# Minibinder design against a Gp5/Vgr OB-fold protein

The target is a Gp5/Type VI secretion system Vgr protein OB-fold domain-containing protein from Eubacteriales.

Target sequence: MELENIVARMVQIGRVSSVDEAGRRVRVILSETGIVSDWLPYLSRFRHNLPDQLPKINDRVVVLYLPVADGDGFVLGVLP

Starting binder: MEEEKRRVRREFRELVERNPELAELIEKQFERGVGVVEELSEEYGVSPEDMERNLIEMGELFIALVRRLLRRRQ

Modelled complex:
């Protein structure tokens, strides 16, 4: 049950709340729960002709995220 | 790229087969991730070849995250 709920929410939409430009990572307010994620990288390898510019505060993003204690994941991309 | 694509497909199939109680949820979330990459590719005019590279990389990361989750349960 708990594991099923975690898997069911791995792909999520949220809004950027913080940006760490030097670290190329962001924190995101997840729309379904209102929870603020841990720092999530904006991976350069996921930029095969997708924009490499870091998301900005209040950008809508899609993340692949494990909502568990150590909060692991990454940004899939910025929604228009 | 063909070798990486085949590896991701094999590993994804193993993941689903080894975890039948989660299989439907894993497949649904993976399909959701695929849809996101396709939508972003369309939005930004990404070629089919580059979209496939992005899908392979998303697949690798997805599998790694699920594996990490399952190890923590142990």

All structures and binding outcomes here are computational predictions, and none has been measured.

## The target surface around Phe46 and Leu76

Step 1 makes three binder changes, V36A, N54G and R72L. Val36 rests on target Val62 and Leu76, Asn54 hydrogen-bonds to the backbone of target His48, and Arg72 forms a salt bridge with target Asp70. The variant scores below the parent sequence, here the starting binder, and is dropped. Ala36 and Gly54 only graze the target, and Leu72 touches target Val68 but cannot pair with the acid. The lost polar contacts may be responsible, and glycine also tends to destabilize a helix.

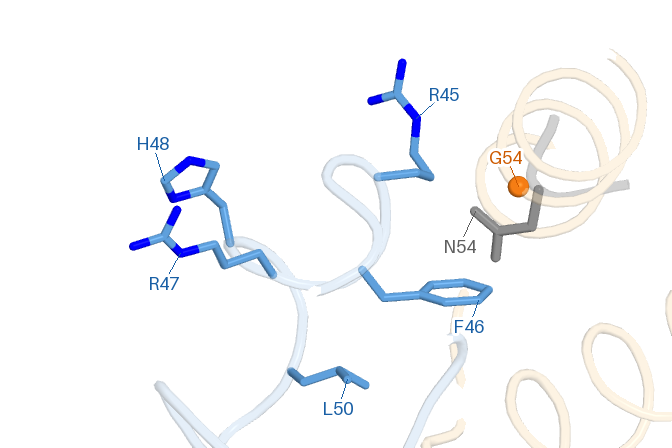
N54G beside target Phe46 and His48, with the old side chain in gray, the new one in orange and target residues in blue. Only one of the repeated predictions is pictured each time, with dashes for its possible hydrogen bonds; only those that persist from model to model count as bonds in the text.

Step 2 combines E39R, A64M and R73A. The binder's Glu39 and Ala64 have no lasting contact, while its Arg73 lies against target Leu3. This design scores above the parent sequence and replaces it. Met64 now reaches target Phe74, Ala73 still touches Leu3, and Arg39 finds no regular partner. Covering an aromatic ring with methionine is a plausible gain, though the three changes are not tested separately.

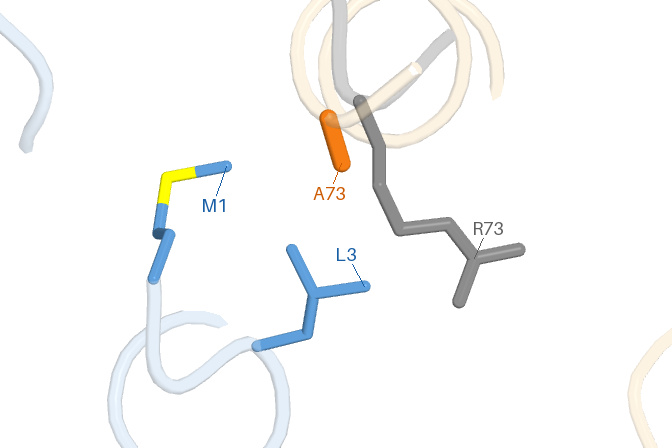
R73A near target Met1 and Leu3.

Step 3 tries V37F, L40Q and Y44Q in binder helix 2. Val37 touches target Phe46, Leu40 covers target Leu76 and Gly77, and Tyr44 meets target Phe46, Arg47 and Leu50. The result scores far below the parent sequence. Phe37 leaves Phe46 and only brushes Leu76. Gln40 gives up Leu76 while hydrogen-bonding to the backbone of target Val78, and Gln44 retains only Leu50. One new hydrogen bond probably cannot repay so much lost hydrophobic contact.

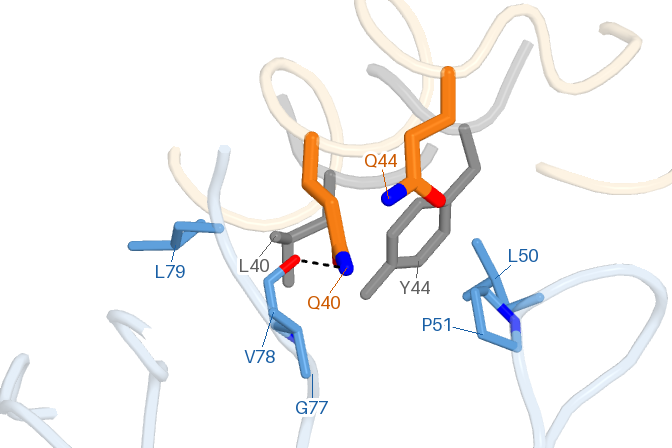
L40Q and Y44Q near target Leu50, Gly77 and Val78, with the old binder superposed on the new pose.

Step 4 introduces V37S, E57M and V66Q. Binder Val37 and Glu57 both contact target Phe46, Glu57 also pairs with target Arg45, and binder Val66 sits on target Met10. The variant scores far below the parent sequence, and no reliable complex is predicted. Making two nonpolar contacts polar is a likely cause, although the acid at 57 is removed too.

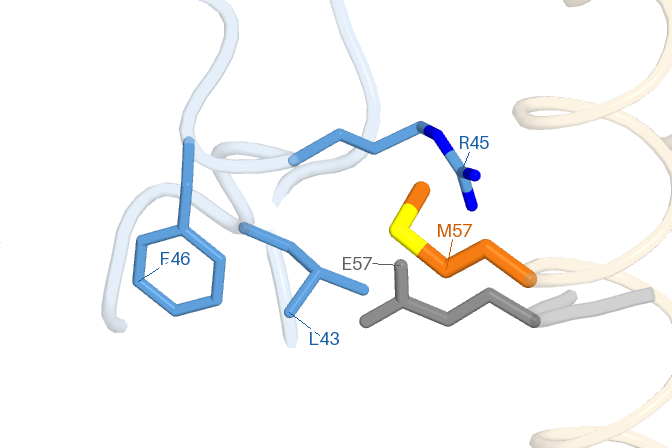
E57M with target Leu43, Arg45 and Phe46.

## Polar groups along target Ala8 to Val11 and Arg45 to His48

Step 5 is the single change Q29I. Binder Gln29 hydrogen-bonds to the backbone of target Ala8, Met10 and Val11. On its own, this change scores far below the parent sequence and leaves the binder's placement uncertain. An isoleucine side chain cannot form hydrogen bonds, which suggests that the glutamine amide anchors helix 2 to this stretch of backbone.

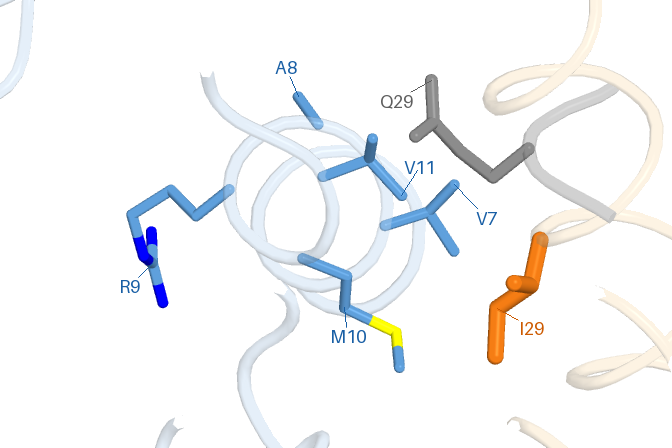
Q29I alongside target Val7 to Val11.

In step 6 the changes are N54D, E57L and E60D. Binder Asn54 hydrogen-bonds to target His48 and the Phe46 backbone, Glu57 pairs with target Arg45, and Glu60 has no stable contact. The combination scores far below the parent sequence, without a dependable pose. Aspartate lacks the hydrogen-bond donor of asparagine and adds a charge, so position 54 is a reasonable suspect, though not a proven one.

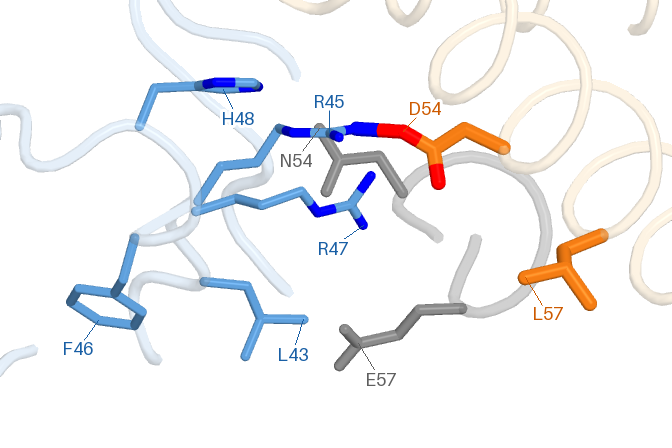
N54D and E57L near target Arg45, Phe46 and His48.

Step 7 alters the same Asn54 and Glu57 through N54I and E57Q, and adds A73V where the binder meets target Leu3. It scores far below the parent sequence. Ile54 touches target Leu50 and makes none of the former hydrogen bonds. Gln57 lies on target Leu43 and Phe46 without the salt bridge, and Val73 stays on Leu3. As in steps 1 and 6, losing the Asn54 amide could explain the drop.

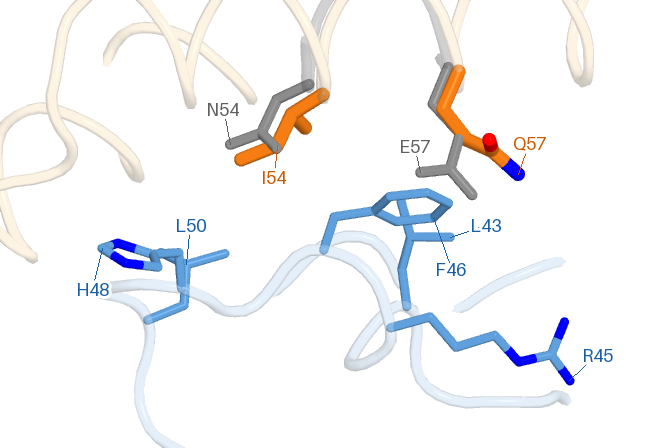
N54I and E57Q among target Leu43, Phe46, His48 and Leu50.

## The target's N-terminal helix and Val11

Step 8 tests L69M, where binder Leu69 nestles among target Leu3, Ile6 and Leu66. It scores about level with the parent sequence and is not kept. Met69 trades Ile6 for target Val7 and Val68, so this patch seems to accept more than one hydrophobic shape.

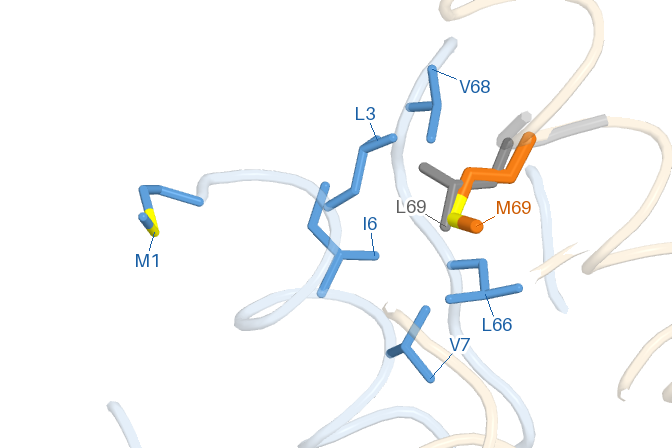
L69M among target Leu3, Ile6, Val7, Leu66 and Val68.

Step 9 makes L25V, at a binder leucine that leans on target Glu4. The change scores above the parent sequence and is carried forward. Although smaller, Val25 touches target Val7 and Ala8 as well as Glu4, and binder Gln29 picks up a contact with Val7. The shorter side chain may let the two helices sit more snugly together.

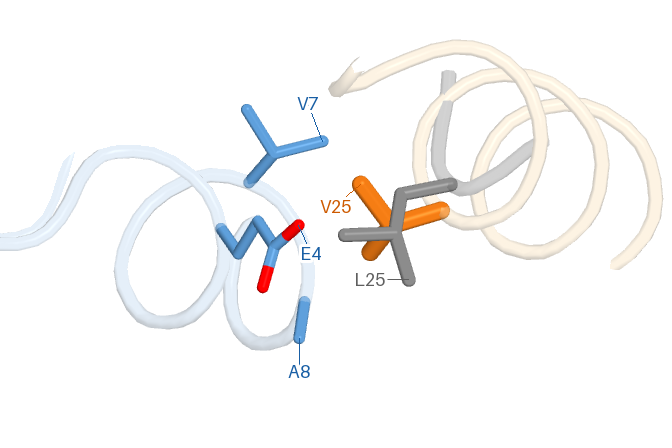
L25V facing target Glu4, Val7 and Ala8.

Step 10 is R32K, replacing a binder arginine that lies against target Val11. The variant scores much the same as the parent sequence, which stays. Lys32 keeps that contact and adds a hydrogen bond to the Val11 backbone without a clear predicted benefit. Either long, basic side chain appears to serve.

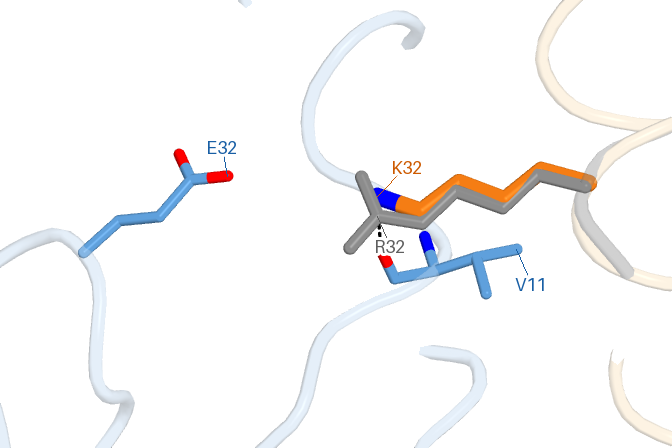
R32K near target Val11 and Glu32.

Step 11 pairs Q29N with L69F. Binder Gln29 bonds to the backbone of target Ala8 and Val11, and binder Leu69 contacts target Leu3, Ile6 and Leu66. The pair scores far below the parent sequence. Asn29 bonds to target Val7 and Ala8 but no longer reaches Val11, while Phe69 keeps the leucine's partners and adds target Val7 and Val68. The shorter amide is the likelier culprit, given the sensitivity of position 29 in step 5.

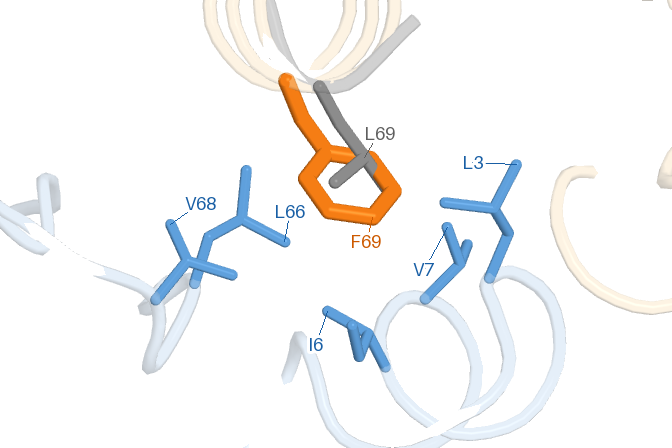
L69F against target Leu3, Ile6, Val7, Leu66 and Val68.

Step 12 uses L69F again, now with E43V and L61V. Binder Glu43 touches target Pro80, Leu61 touches target Phe74, and Leu69 sits as before. This set scores on a par with the parent sequence and is set aside. Val43 stays on Pro80, Val61 meets target Leu43 and Phe74, and Phe69 makes the same contacts as in step 11. That phenylalanine is tolerated here points further toward Q29N as the earlier problem.

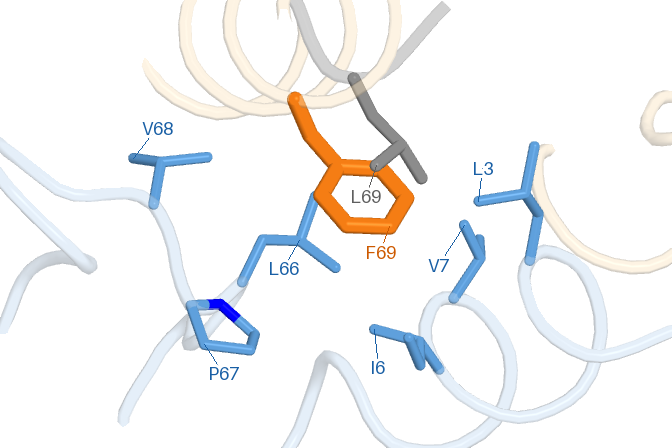
L69F with target Leu3, Ile6, Leu66 and Val68 nearby.

## Target Asp72, Phe74 and the interface edges

Step 13 brings M64W, L65V and R68E to binder helix 3. Met64 lies on target Phe74, and Leu65 is surrounded by target Met10, Leu64, Leu66, Asp72 and Phe74. Arg68 forms a salt bridge with that Asp72. The design scores far below the parent sequence and has no well-defined pose. Valine may underfill the hollow, glutamate would face another acid, and tryptophan may be too bulky, but these effects cannot be separated.

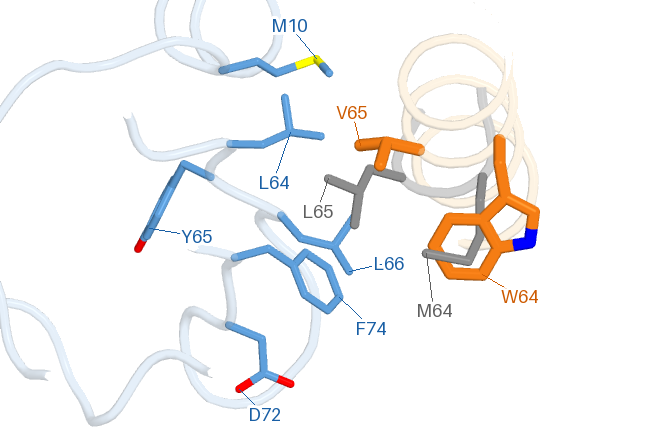
L65V and M64W by target Met10, Leu64, Leu66 and Phe74.

Step 14 consists of E43W, R68N and L70R. Binder Glu43 contacts target Pro80, Arg68 pairs with target Asp72, and Leu70 only skims target Leu3. The variant scores far below the parent sequence, and its placement is too uncertain to read contacts from. Like step 13, it removes the positive charge opposite Asp72, which may be a shared cause.

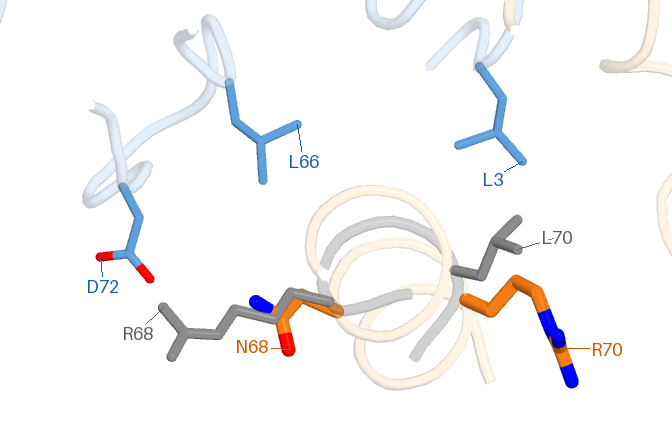
R68N and L70R near target Leu3, Leu66 and Asp72, with the variant superposed on the earlier design's pose.

Step 15 applies R32G, Y44L and R53E. Binder Arg32 touches target Val11 and Arg53 touches target His48. Tyr44 covers target Leu50 and Pro51 and hydrogen-bonds to the target Val78 backbone. Together the changes score far below the parent sequence, with no trustworthy complex. Leucine cannot supply the tyrosine's hydroxyl, and glycine removes a contact and may loosen the helix. The charge reversal at 53 could also contribute.

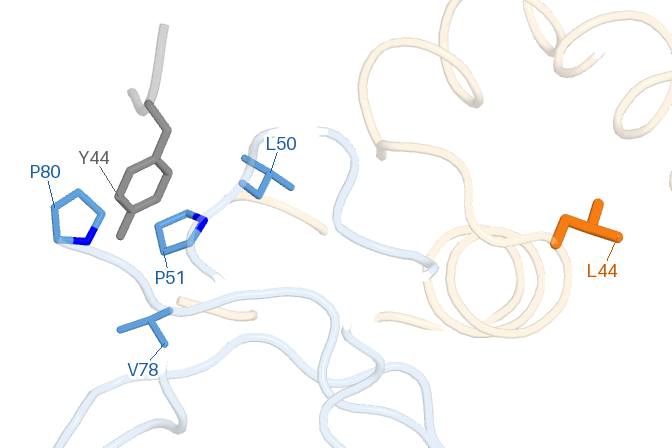
Y44L near target Leu50, Pro51 and Val78, with the variant overlaid on the earlier design's pose.

Step 16 makes K28E at a binder lysine with no persistent target contact. It scores about even with the parent sequence and is not adopted. Glu28 also stays clear of the target, which probably explains why reversing the charge matters so little.

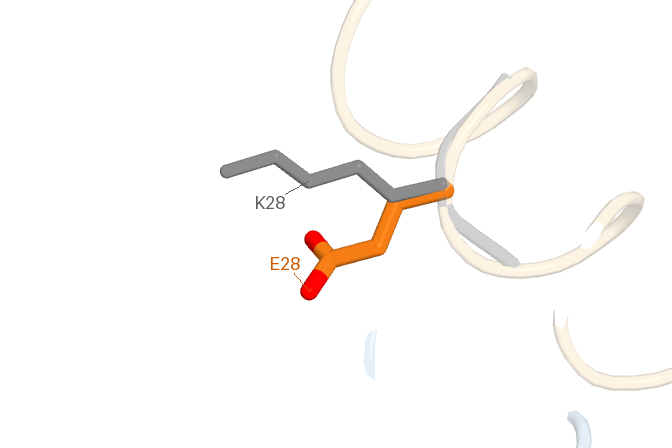
K28E, with no target residue close enough to be drawn.

## Between target Val11 and Phe46

Step 17 combines R32K with M58F. Binder Arg32 rests on target Val11, and Met58 contacts target Phe46 and Leu76. The result scores above the parent sequence and takes its place. Phe58 spans target Val11, Leu64 and Leu76, while Lys32 bonds to the Val11 backbone and pairs with target Glu32. Because R32K alone made little difference in step 10, the gain probably comes from the ring filling this hydrophobic surface better.

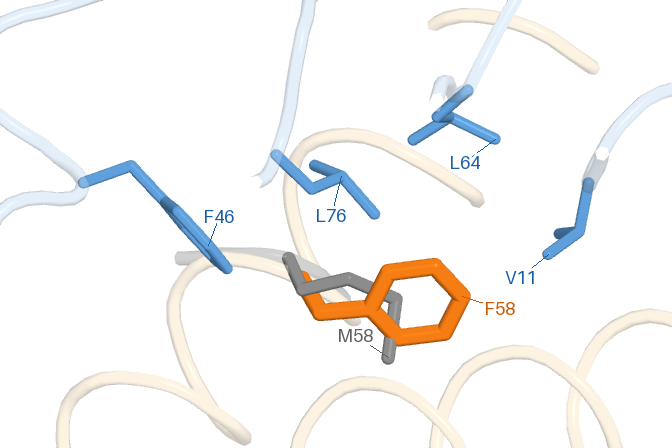
M58F among target Val11, Phe46, Leu64 and Leu76.

Step 18 makes V36A, E57L and R68K. Binder Val36 touches target Val62, Glu57 pairs with target Arg45 and contacts Phe46, and Arg68 pairs with target Asp72. The variant scores above the parent sequence and is kept. Ala36 still meets Val62, and Leu57 lies against Arg45 and Phe46. Lys68 preserves the salt bridge and adds contact with target Leu66. Better nonpolar packing may explain the gain, but no change is isolated. V36A and E57L also appeared in steps 1 and 6, each time alongside the loss of Asn54, so those drops may owe little to them.

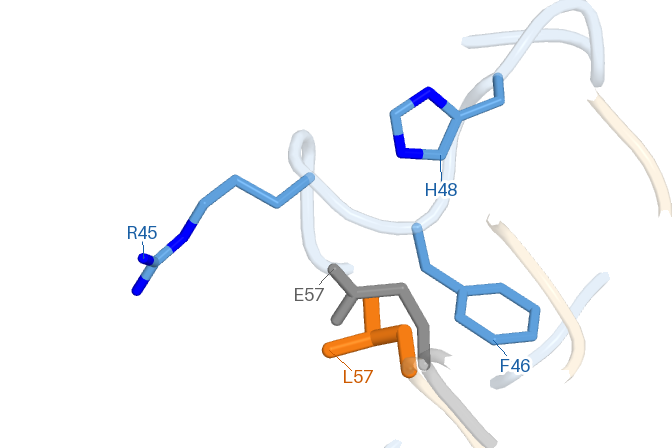
E57L beside target Arg45, Phe46 and His48.

## The whole interface

The best design is the one from step 18, carrying L25V, R32K, V36A, E39R, E57L, M58F, A64M, R68K and R73A. It scores far above the starting binder, and its interface is predicted with confidence.

Final binder: MEEEKRRVRREFRELVERNPELAEVIEKQFEKGVGAVERLSEEYGVSPEDMERNLILFGELFIMLVRKLLRRAQ

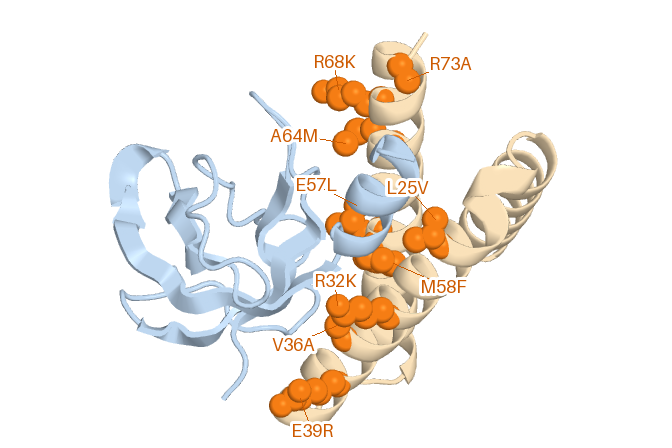
The final complex, with the target in pale blue, the binder in pale orange and side chains that differ from the start as orange spheres.

The predictions favor a broad hydrophobic face on binder helices 2 and 3. Phe58 covers target Val11, Phe46, Leu64 and Leu76, flanked by binder Leu40, Met64 and Leu65. Against the target's N-terminal helix, valine suits binder position 25 better than leucine, while position 69 accepts leucine, methionine or phenylalanine.

They also favor a few well-placed polar groups. The clearest is binder Gln29, long enough to bond to the target backbone at both Ala8 and Val11. Evidence from combined changes supports binder Asn54 by target His48, Tyr44 by target Val78, and lysine or arginine at binder position 68 opposite target Asp72. The salt bridge to target Arg45 appears dispensable.

The modelled results argue against shortening Gln29 or making it nonpolar. Less directly, they argue against polar side chains at binder positions 37, 40 and 66, glycine in the contacting helices, and an acid facing target Asp72.